Side-chain swaps in a nanobody against a Marinimicrobia protein

The target was the gamma-butyrobetaine hydroxylase-like N-terminal domain-containing protein from a Marinimicrobia bacterium.

Target sequence: MNEQQVQIKDTEIVNDYLLIQWTDETDSVISLRMMRDNCPCASCAGEKDVLGNVYKGPPLKMTAQSYQLKGLQPVGYYGLRPFWADSHTTGIYTIELLKELAAAE

Starting nanobody, numbered sequentially: QVQLVESGGGSVQAGGSLRLSCAASGKPFPILHTGWFRQAPGKEREGVAALRKLRGSTYYADSVKGRFTVSLDNAKNTVYLQMNSLKPEDTALYYCAAAGGGRRLSLDESNYDYWGQGTQVTVSA

This is the structural model for those sequences.
Amino acid sequence: MNEQQVQIKDTEIVNDYLLIQWTDETDSVISLRMMRDNCPCASCAGEKDVLGNVYKGPPLKMTAQSYQLKGLQPVGYYGLRPFWADSHTTGIYTIELLKELAAAE
Amino acid sequence: QVQLVESGGGSVQAGGSLRLSCAASGKPFPILHTGWFRQAPGKEREGVAALRKLRGSTYYADSVKGRFTVSLDNAKNTVYLQMNSLKPEDTALYYCAAAGGGRRLSLDESNYDYWGQGTQVTVSA
């Protein structure tokens, strides 16, 4: 078992970026556009049934507000839930996804 | 590419003050850490002060604690080093350095990716 695990220590929004401090004291940065374009929720990415089929809801109407945050909430110790200005709140970004997005720039 | 330009160096008598500036420009790429380093004649370059963009946390070498203050102006994308109570041993070429993701707040040169050309500070007795 891997007993070492990096967690989120702190976050801050600066301009159009999310800054993340990890528990190993390193930092990451993700643009808010990168986050929104890769939202993992069922409406944005679809969801799989037990047979592996992916189902998506109706297309979302994207506006400038879709890329602005009103808030950001920790989800346990494993993720973040953004509250977008267009009222989209259904995406939960795991630590693994946040690291993947930060690496993609 | 990030470009760093230091300014504000000069000559001052011991006990005096100077403020160095480090302006970052070039292609947009968020800078997450900024450090100030100095190299006196005949000596190795050493870390003096560092600043993390997240929350503005700072870290100082023991030799300058209480005398030097690093700060950030996000609107101007400029980092400052306020140097007070200067001593002759502070005479050095001062460098600004910056880092992006995957680095940590540090006075170690290995945590910095971009470097300025340096600005001279001379403190006379």

Nothing was measured at the bench; all structures and effects on binding are a model's predictions.

1. The way I see it, L54E was a large predicted loss for binding. The binder's L54, in CDR2, had rested against target strand residues D10, L19, I20 and Q21, and the variant could not be placed reliably. A carboxylate probably sat badly between hydrophobic residues and an aspartate.

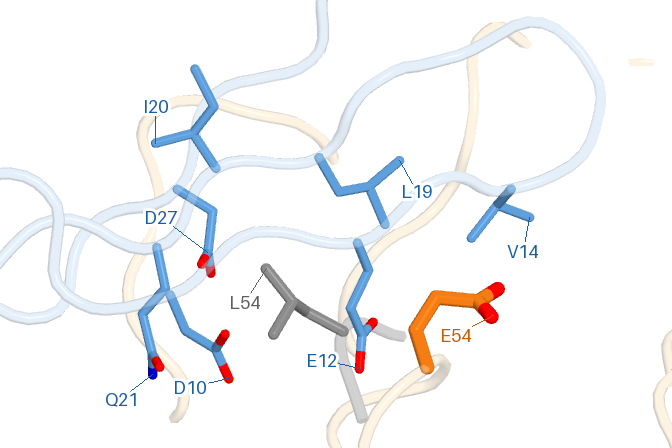
L54E beside target D10, L19, I20 and Q21, with the old side chain gray, the new one orange and target residues blue. Throughout, dashed lines are the polar contacts of just the one model drawn; the text counts only contacts that most of the models share.

2. For L54F, the computed call was far worse than the start. This swap kept the position hydrophobic, yet it too gave no dependable binding mode. I suspect that the patch accommodated leucine but not a larger, rigid ring, and leucine stayed.

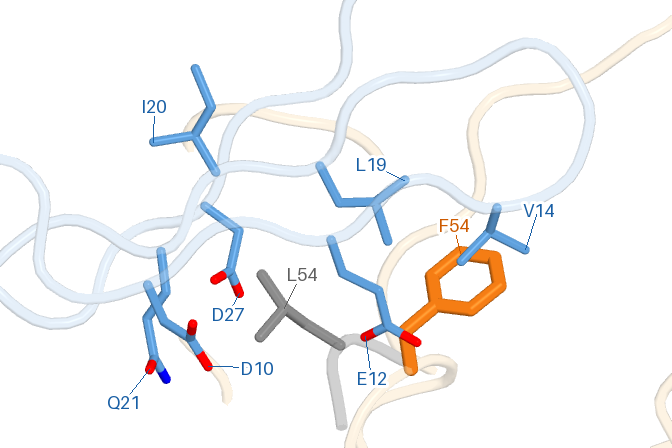
L54F with target D10, L19, I20 and Q21.

3. The verdict on L105F was a predicted improvement, making it the best design so far. In the binder's CDR3, leucine had made no lasting contact and phenylalanine only grazed target E25. Binder H33 lost its hydrogen bond to target D27, and both H33 and binder R52 stopped leaning on that residue. These contacts did not explain the gain.

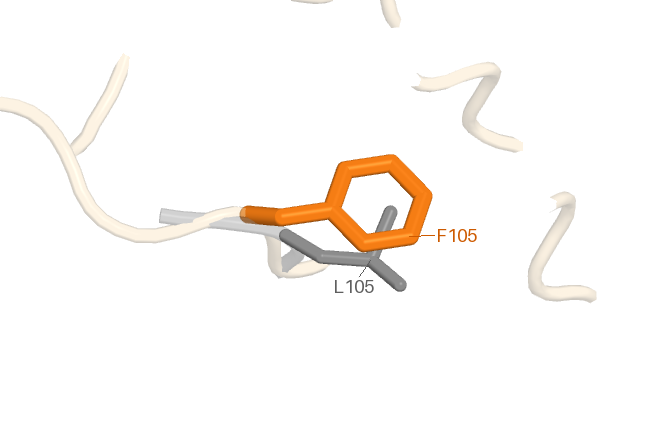
L105F, with no target residue near enough to draw.

4. As I read it, H33I was a non-event for predicted binding. This CDR1 histidine had already let go of the target, and isoleucine found no lasting partner either, so there was presumably little to lose. Histidine was retained.

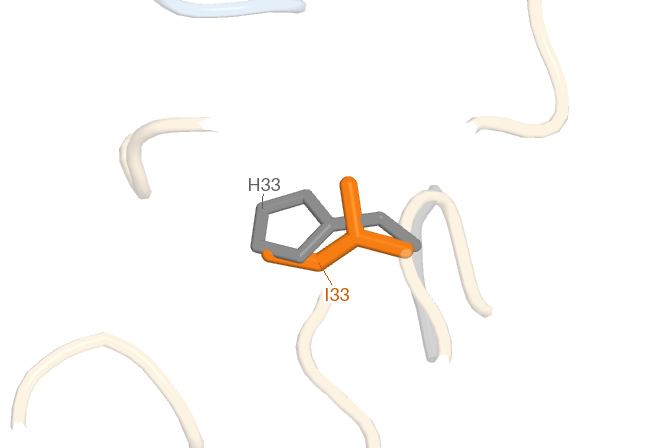
H33I, with no target residue within drawing range.

5. The modelled call on P30Y was better, and it joined L105F in the best design so far. The CDR1 proline had lain against target Y17 and V29, whereas tyrosine met target E105. Its longer reach may have helped, as may freeing the loop from proline's constraint.

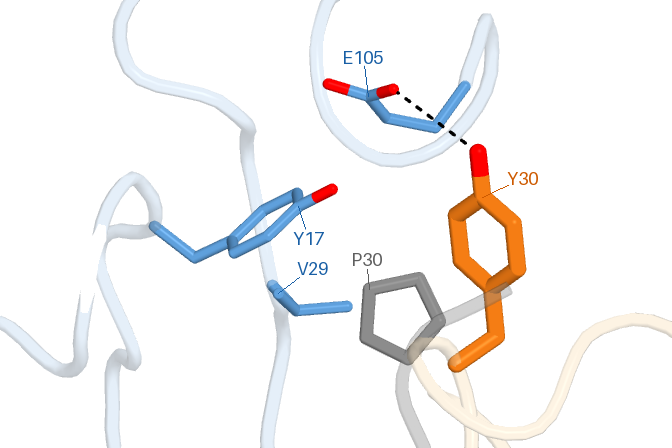
P30Y with target Y17, V29 and E105.

6. For F105R, the predicted verdict was a severely impaired binder. Although the binder's phenylalanine had only brushed target E25, arginine left the complex without a trustworthy arrangement. So faint a contact could not account for so large a drop, and the swap was discarded.

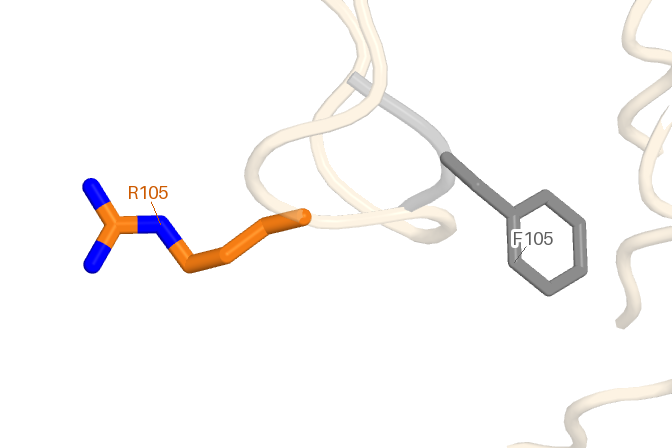
F105R laid onto the earlier design's pose, with no target residue near enough to draw.

7. To my eye, F29I+G101R was a heavy loss for predicted binding. Binder F29, in CDR1, had sat against target Y17 and V29, while binder G101, in CDR3, skimmed target D27. The variant had no convincing placement, and I could not separate the cost of removing the ring from that of adding a long, charged side chain.

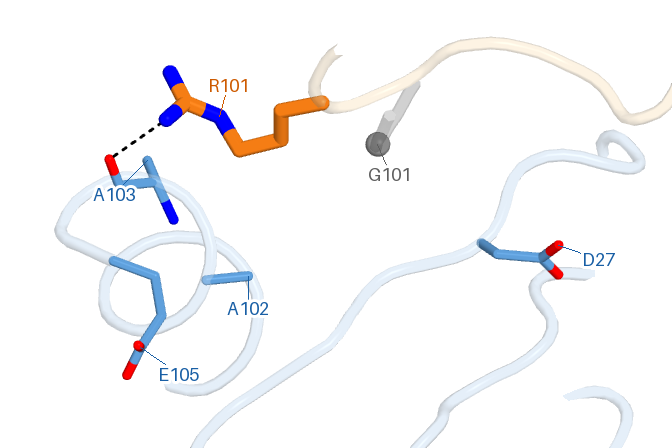
G101R with target D27, A102, A103 and E105.

8. R52N drew a computed call of far worse. The binder's R52, in CDR2, had formed salt bridges with target E25 and D27, hydrogen-bonded to the E25 backbone and leaned on target Q21. Asparagine was probably too short, and lacked the charge, to serve this acidic patch; the variant's position on the target became uncertain.

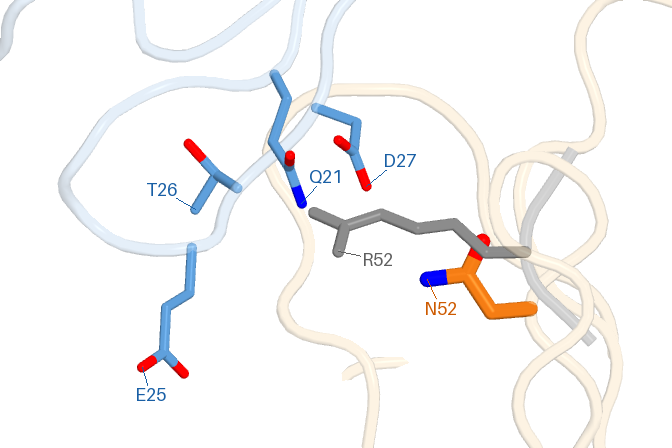
R52N with target Q21, E25, T26 and D27.

9. The verdict on R55K was an impaired binder, as modelled. At this CDR2 position, lysine kept the main-chain hydrogen bond and packing with target E12, but lost the salt bridge to target D10 and the bond to the target T11 backbone. Binder F29 also left target V29. Positive charge alone apparently could not replace arginine's broad, hydrogen-bonding guanidinium group.

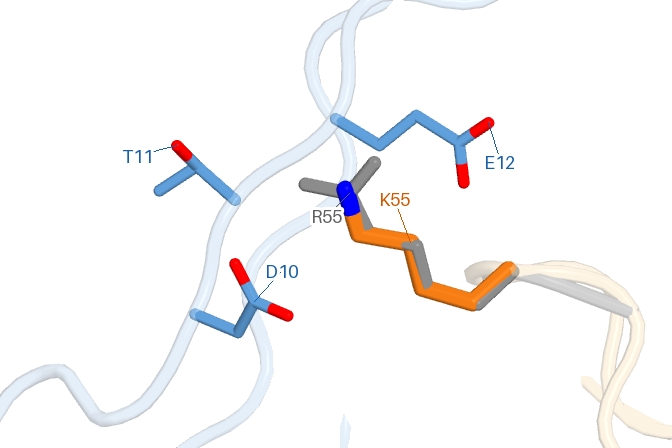
R55K with target D10, T11 and E12.

10. I read G102K as a non-event for predicted binding. The CDR3 glycine had made only glancing contact with target T26 and D27, and lysine merely brushed T26. The added charge seemed to find no partner, and the swap was not carried forward.

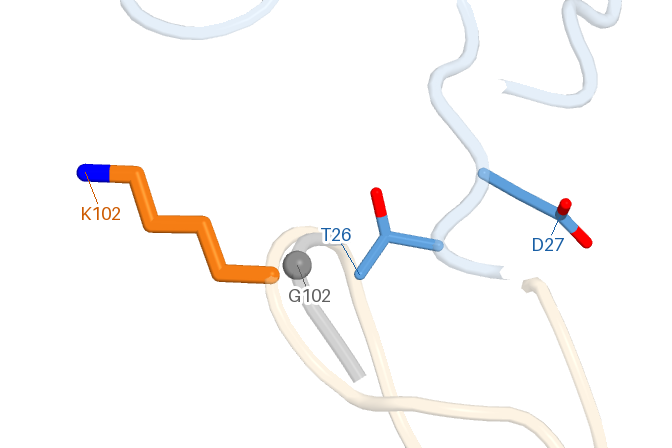
G102K with target T26 and D27.

11. For G101Q+F105L, the computed call was better, giving a new best design so far that kept P30Y and restored the original leucine. Binder Q101 lay against target V29 and A102 and hydrogen-bonded to their backbones, linking a strand to a helix, while binder L105 made no persistent contact. Binder F29 traded target V29 for N15, binder Y30 gained target Y17, and binder H33 recovered its bond to target D27. Glutamine's amide offered a plausible explanation, though the swap was never tried alone.

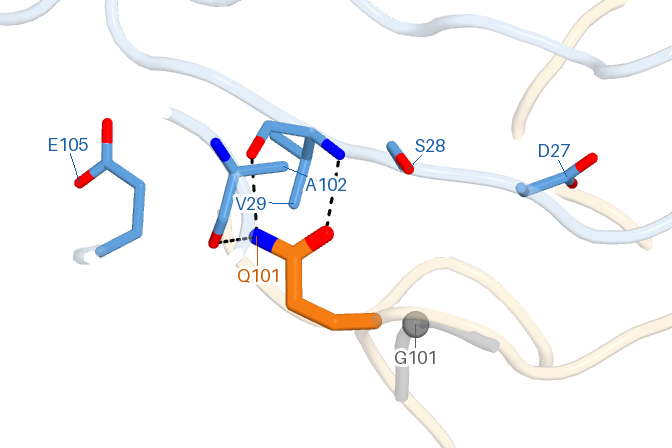
G101Q with target D27, S28, V29, A102 and E105.

12. R55Y received a predicted verdict of a badly impaired binder. Tyrosine preserved the contacts with target T11 and E12, but offered target D10 a hydrogen bond in place of a salt bridge. Binder L54 shifted from target D10 to E12, and binder F29 lost target N15. The missing charge and the bulky ring may both have mattered.

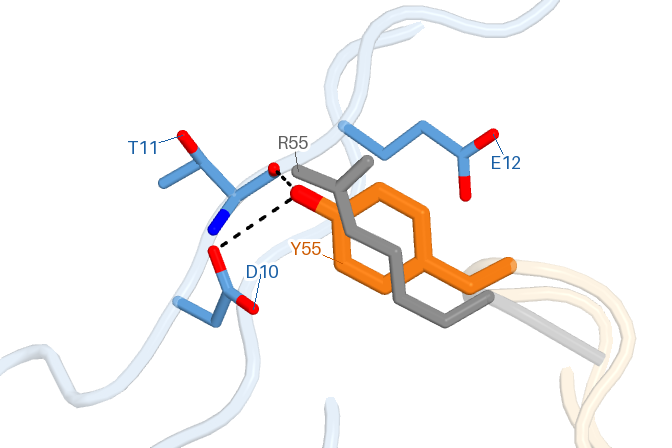
R55Y with target D10, T11 and E12.

13. The way I see it, F29A+L32M was a predicted loss for binding. In CDR1, alanine kept target Y17 but lost N15, while methionine kept target D27 and V29 but lost L19 and S28. Binder Q101 moved its packing from target A102 to S28, and binder R103 lost its main-chain bond to target D27. A looser hydrophobic fit seemed likely, with either swap possibly responsible.

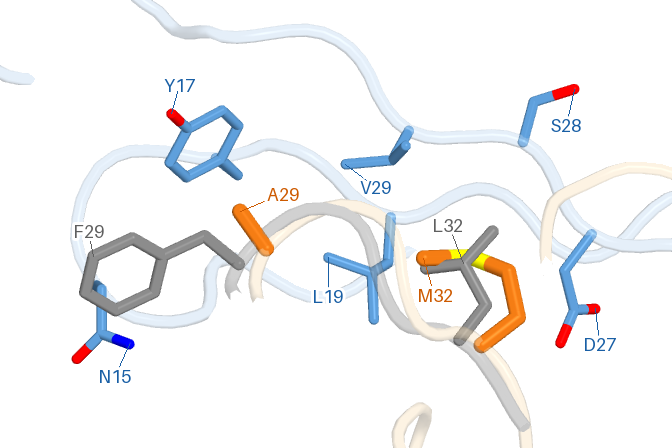
F29A+L32M with target N15, Y17, L19, D27, S28 and V29.

14. The modelled call on R52K was worse. Lysine held the salt bridge to target D27 and hydrogen-bonded to target Q21, but gave up arginine's packing against both and its bond to the target E25 backbone. Binder F29 also lost target N15. Here too, arginine's shape and hydrogen bonding appeared to matter beyond its charge.

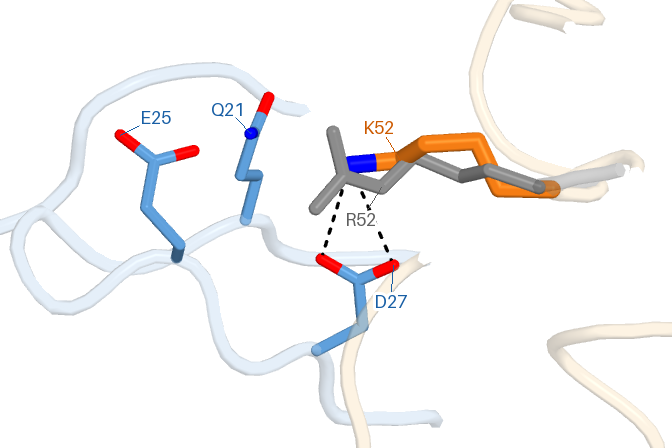
R52K with target Q21, E25 and D27.

15. For F29S+Y30K, the predicted verdict was an impaired binder. Serine stayed against target Y17 and hydrogen-bonded to it, but lost target N15. Binder Y30 had covered target Y17, V29 and E105 and bonded to E105, whereas lysine only bonded to that residue's backbone. New packing by binder H33 and Q101, against target D27 and S28 respectively, apparently could not offset removing both rings.

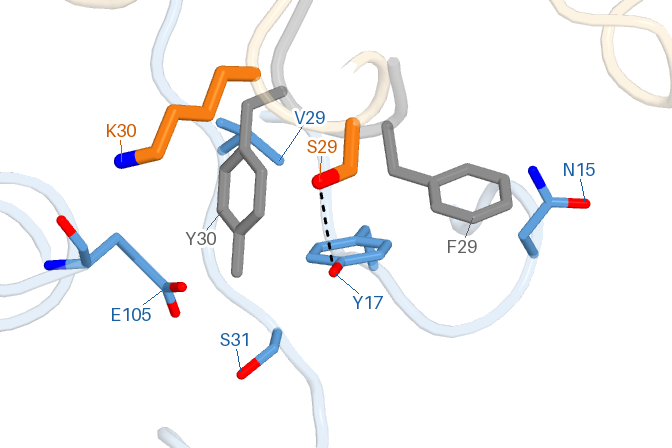
F29S+Y30K with target N15, Y17, V29, S31 and E105.

16. As I read it, R55V was a large loss for predicted binding. Valine abandoned target D10, T11 and E12 and only grazed Q21, presumably being too short and nonpolar for arginine's role. The disturbance spread: binder L54 slid from target D10 to D27, binder K53 left target L19, and binder H33 lost its bond to target D27.

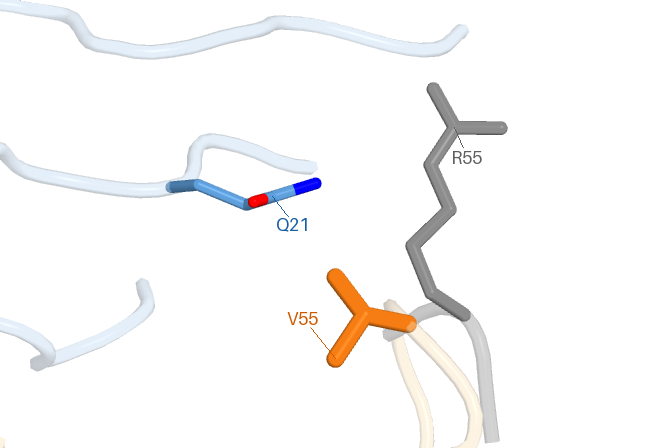
R55V with target Q21, the old binder laid onto the new pose.

17. F29Y+Q101W drew a computed call of far worse. Binder Y29 kept target Y17 but not N15. Tryptophan bonded to target S28 and lay against target S28, A102 and A103, without glutamine's bonds to the target backbone. Binder Y30 lost target Y17 and its bond to target E105, although binder H33 settled against target D27. The indole may have crowded its neighbours, but neither swap was isolated.

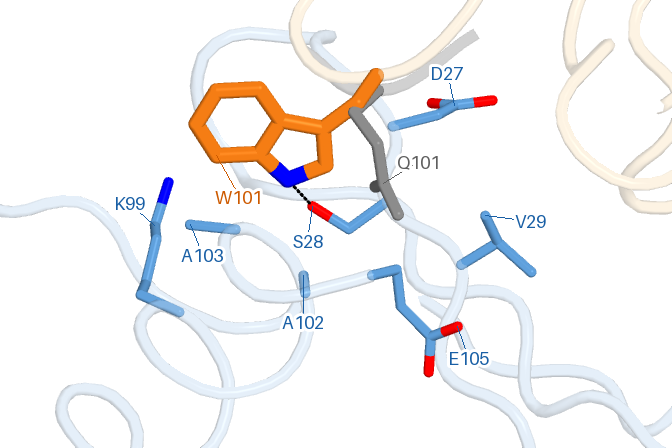
Q101W with target S28, V29, A102, A103 and E105.

The best design overall was variant 11, which differed from the start by P30Y+G101Q. It was predicted to bind far better than the starting nanobody, with a confidently modelled interface.

Final sequence: QVQLVESGGGSVQAGGSLRLSCAASGKPFYILHTGWFRQAPGKEREGVAALRKLRGSTYYADSVKGRFTVSLDNAKNTVYLQMNSLKPEDTALYYCAAAGQGRRLSLDESNYDYWGQGTQVTVSA

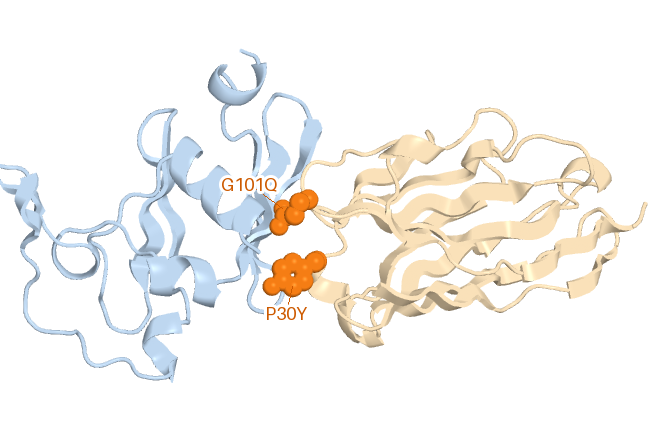
The whole final complex, with the target pale blue, the binder pale orange and the side chains that differ from the start as orange spheres.

Against this target, the predictions favored a binder with arginine at both 52 and 55 in CDR2, pairing with target D27 and D10 respectively while bonding to nearby backbone. Even lysine fell short at either site, and the neutral replacements fared far worse. Between them, binder position 54 suited leucine, rather than an acid or a large ring, against target L19 and I20.

In CDR1, the favored binder had aromatic F29 and Y30 around target Y17, with Y30 also reaching target E105, and L32 against target L19 and V29. In CDR3, it had glutamine at 101 bonding to the backbone of target V29 and A102, the main chain of binder G102 and R103 paired with target D27, and binder R104 bonded to the target D24 backbone. The evidence for binder positions 29, 32 and 101 came only from paired swaps. With that caveat, the predictions argued against stripping the CDR1 rings or placing arginine or tryptophan at binder position 101. They also disfavored arginine at binder position 105, despite how little that position touched the target.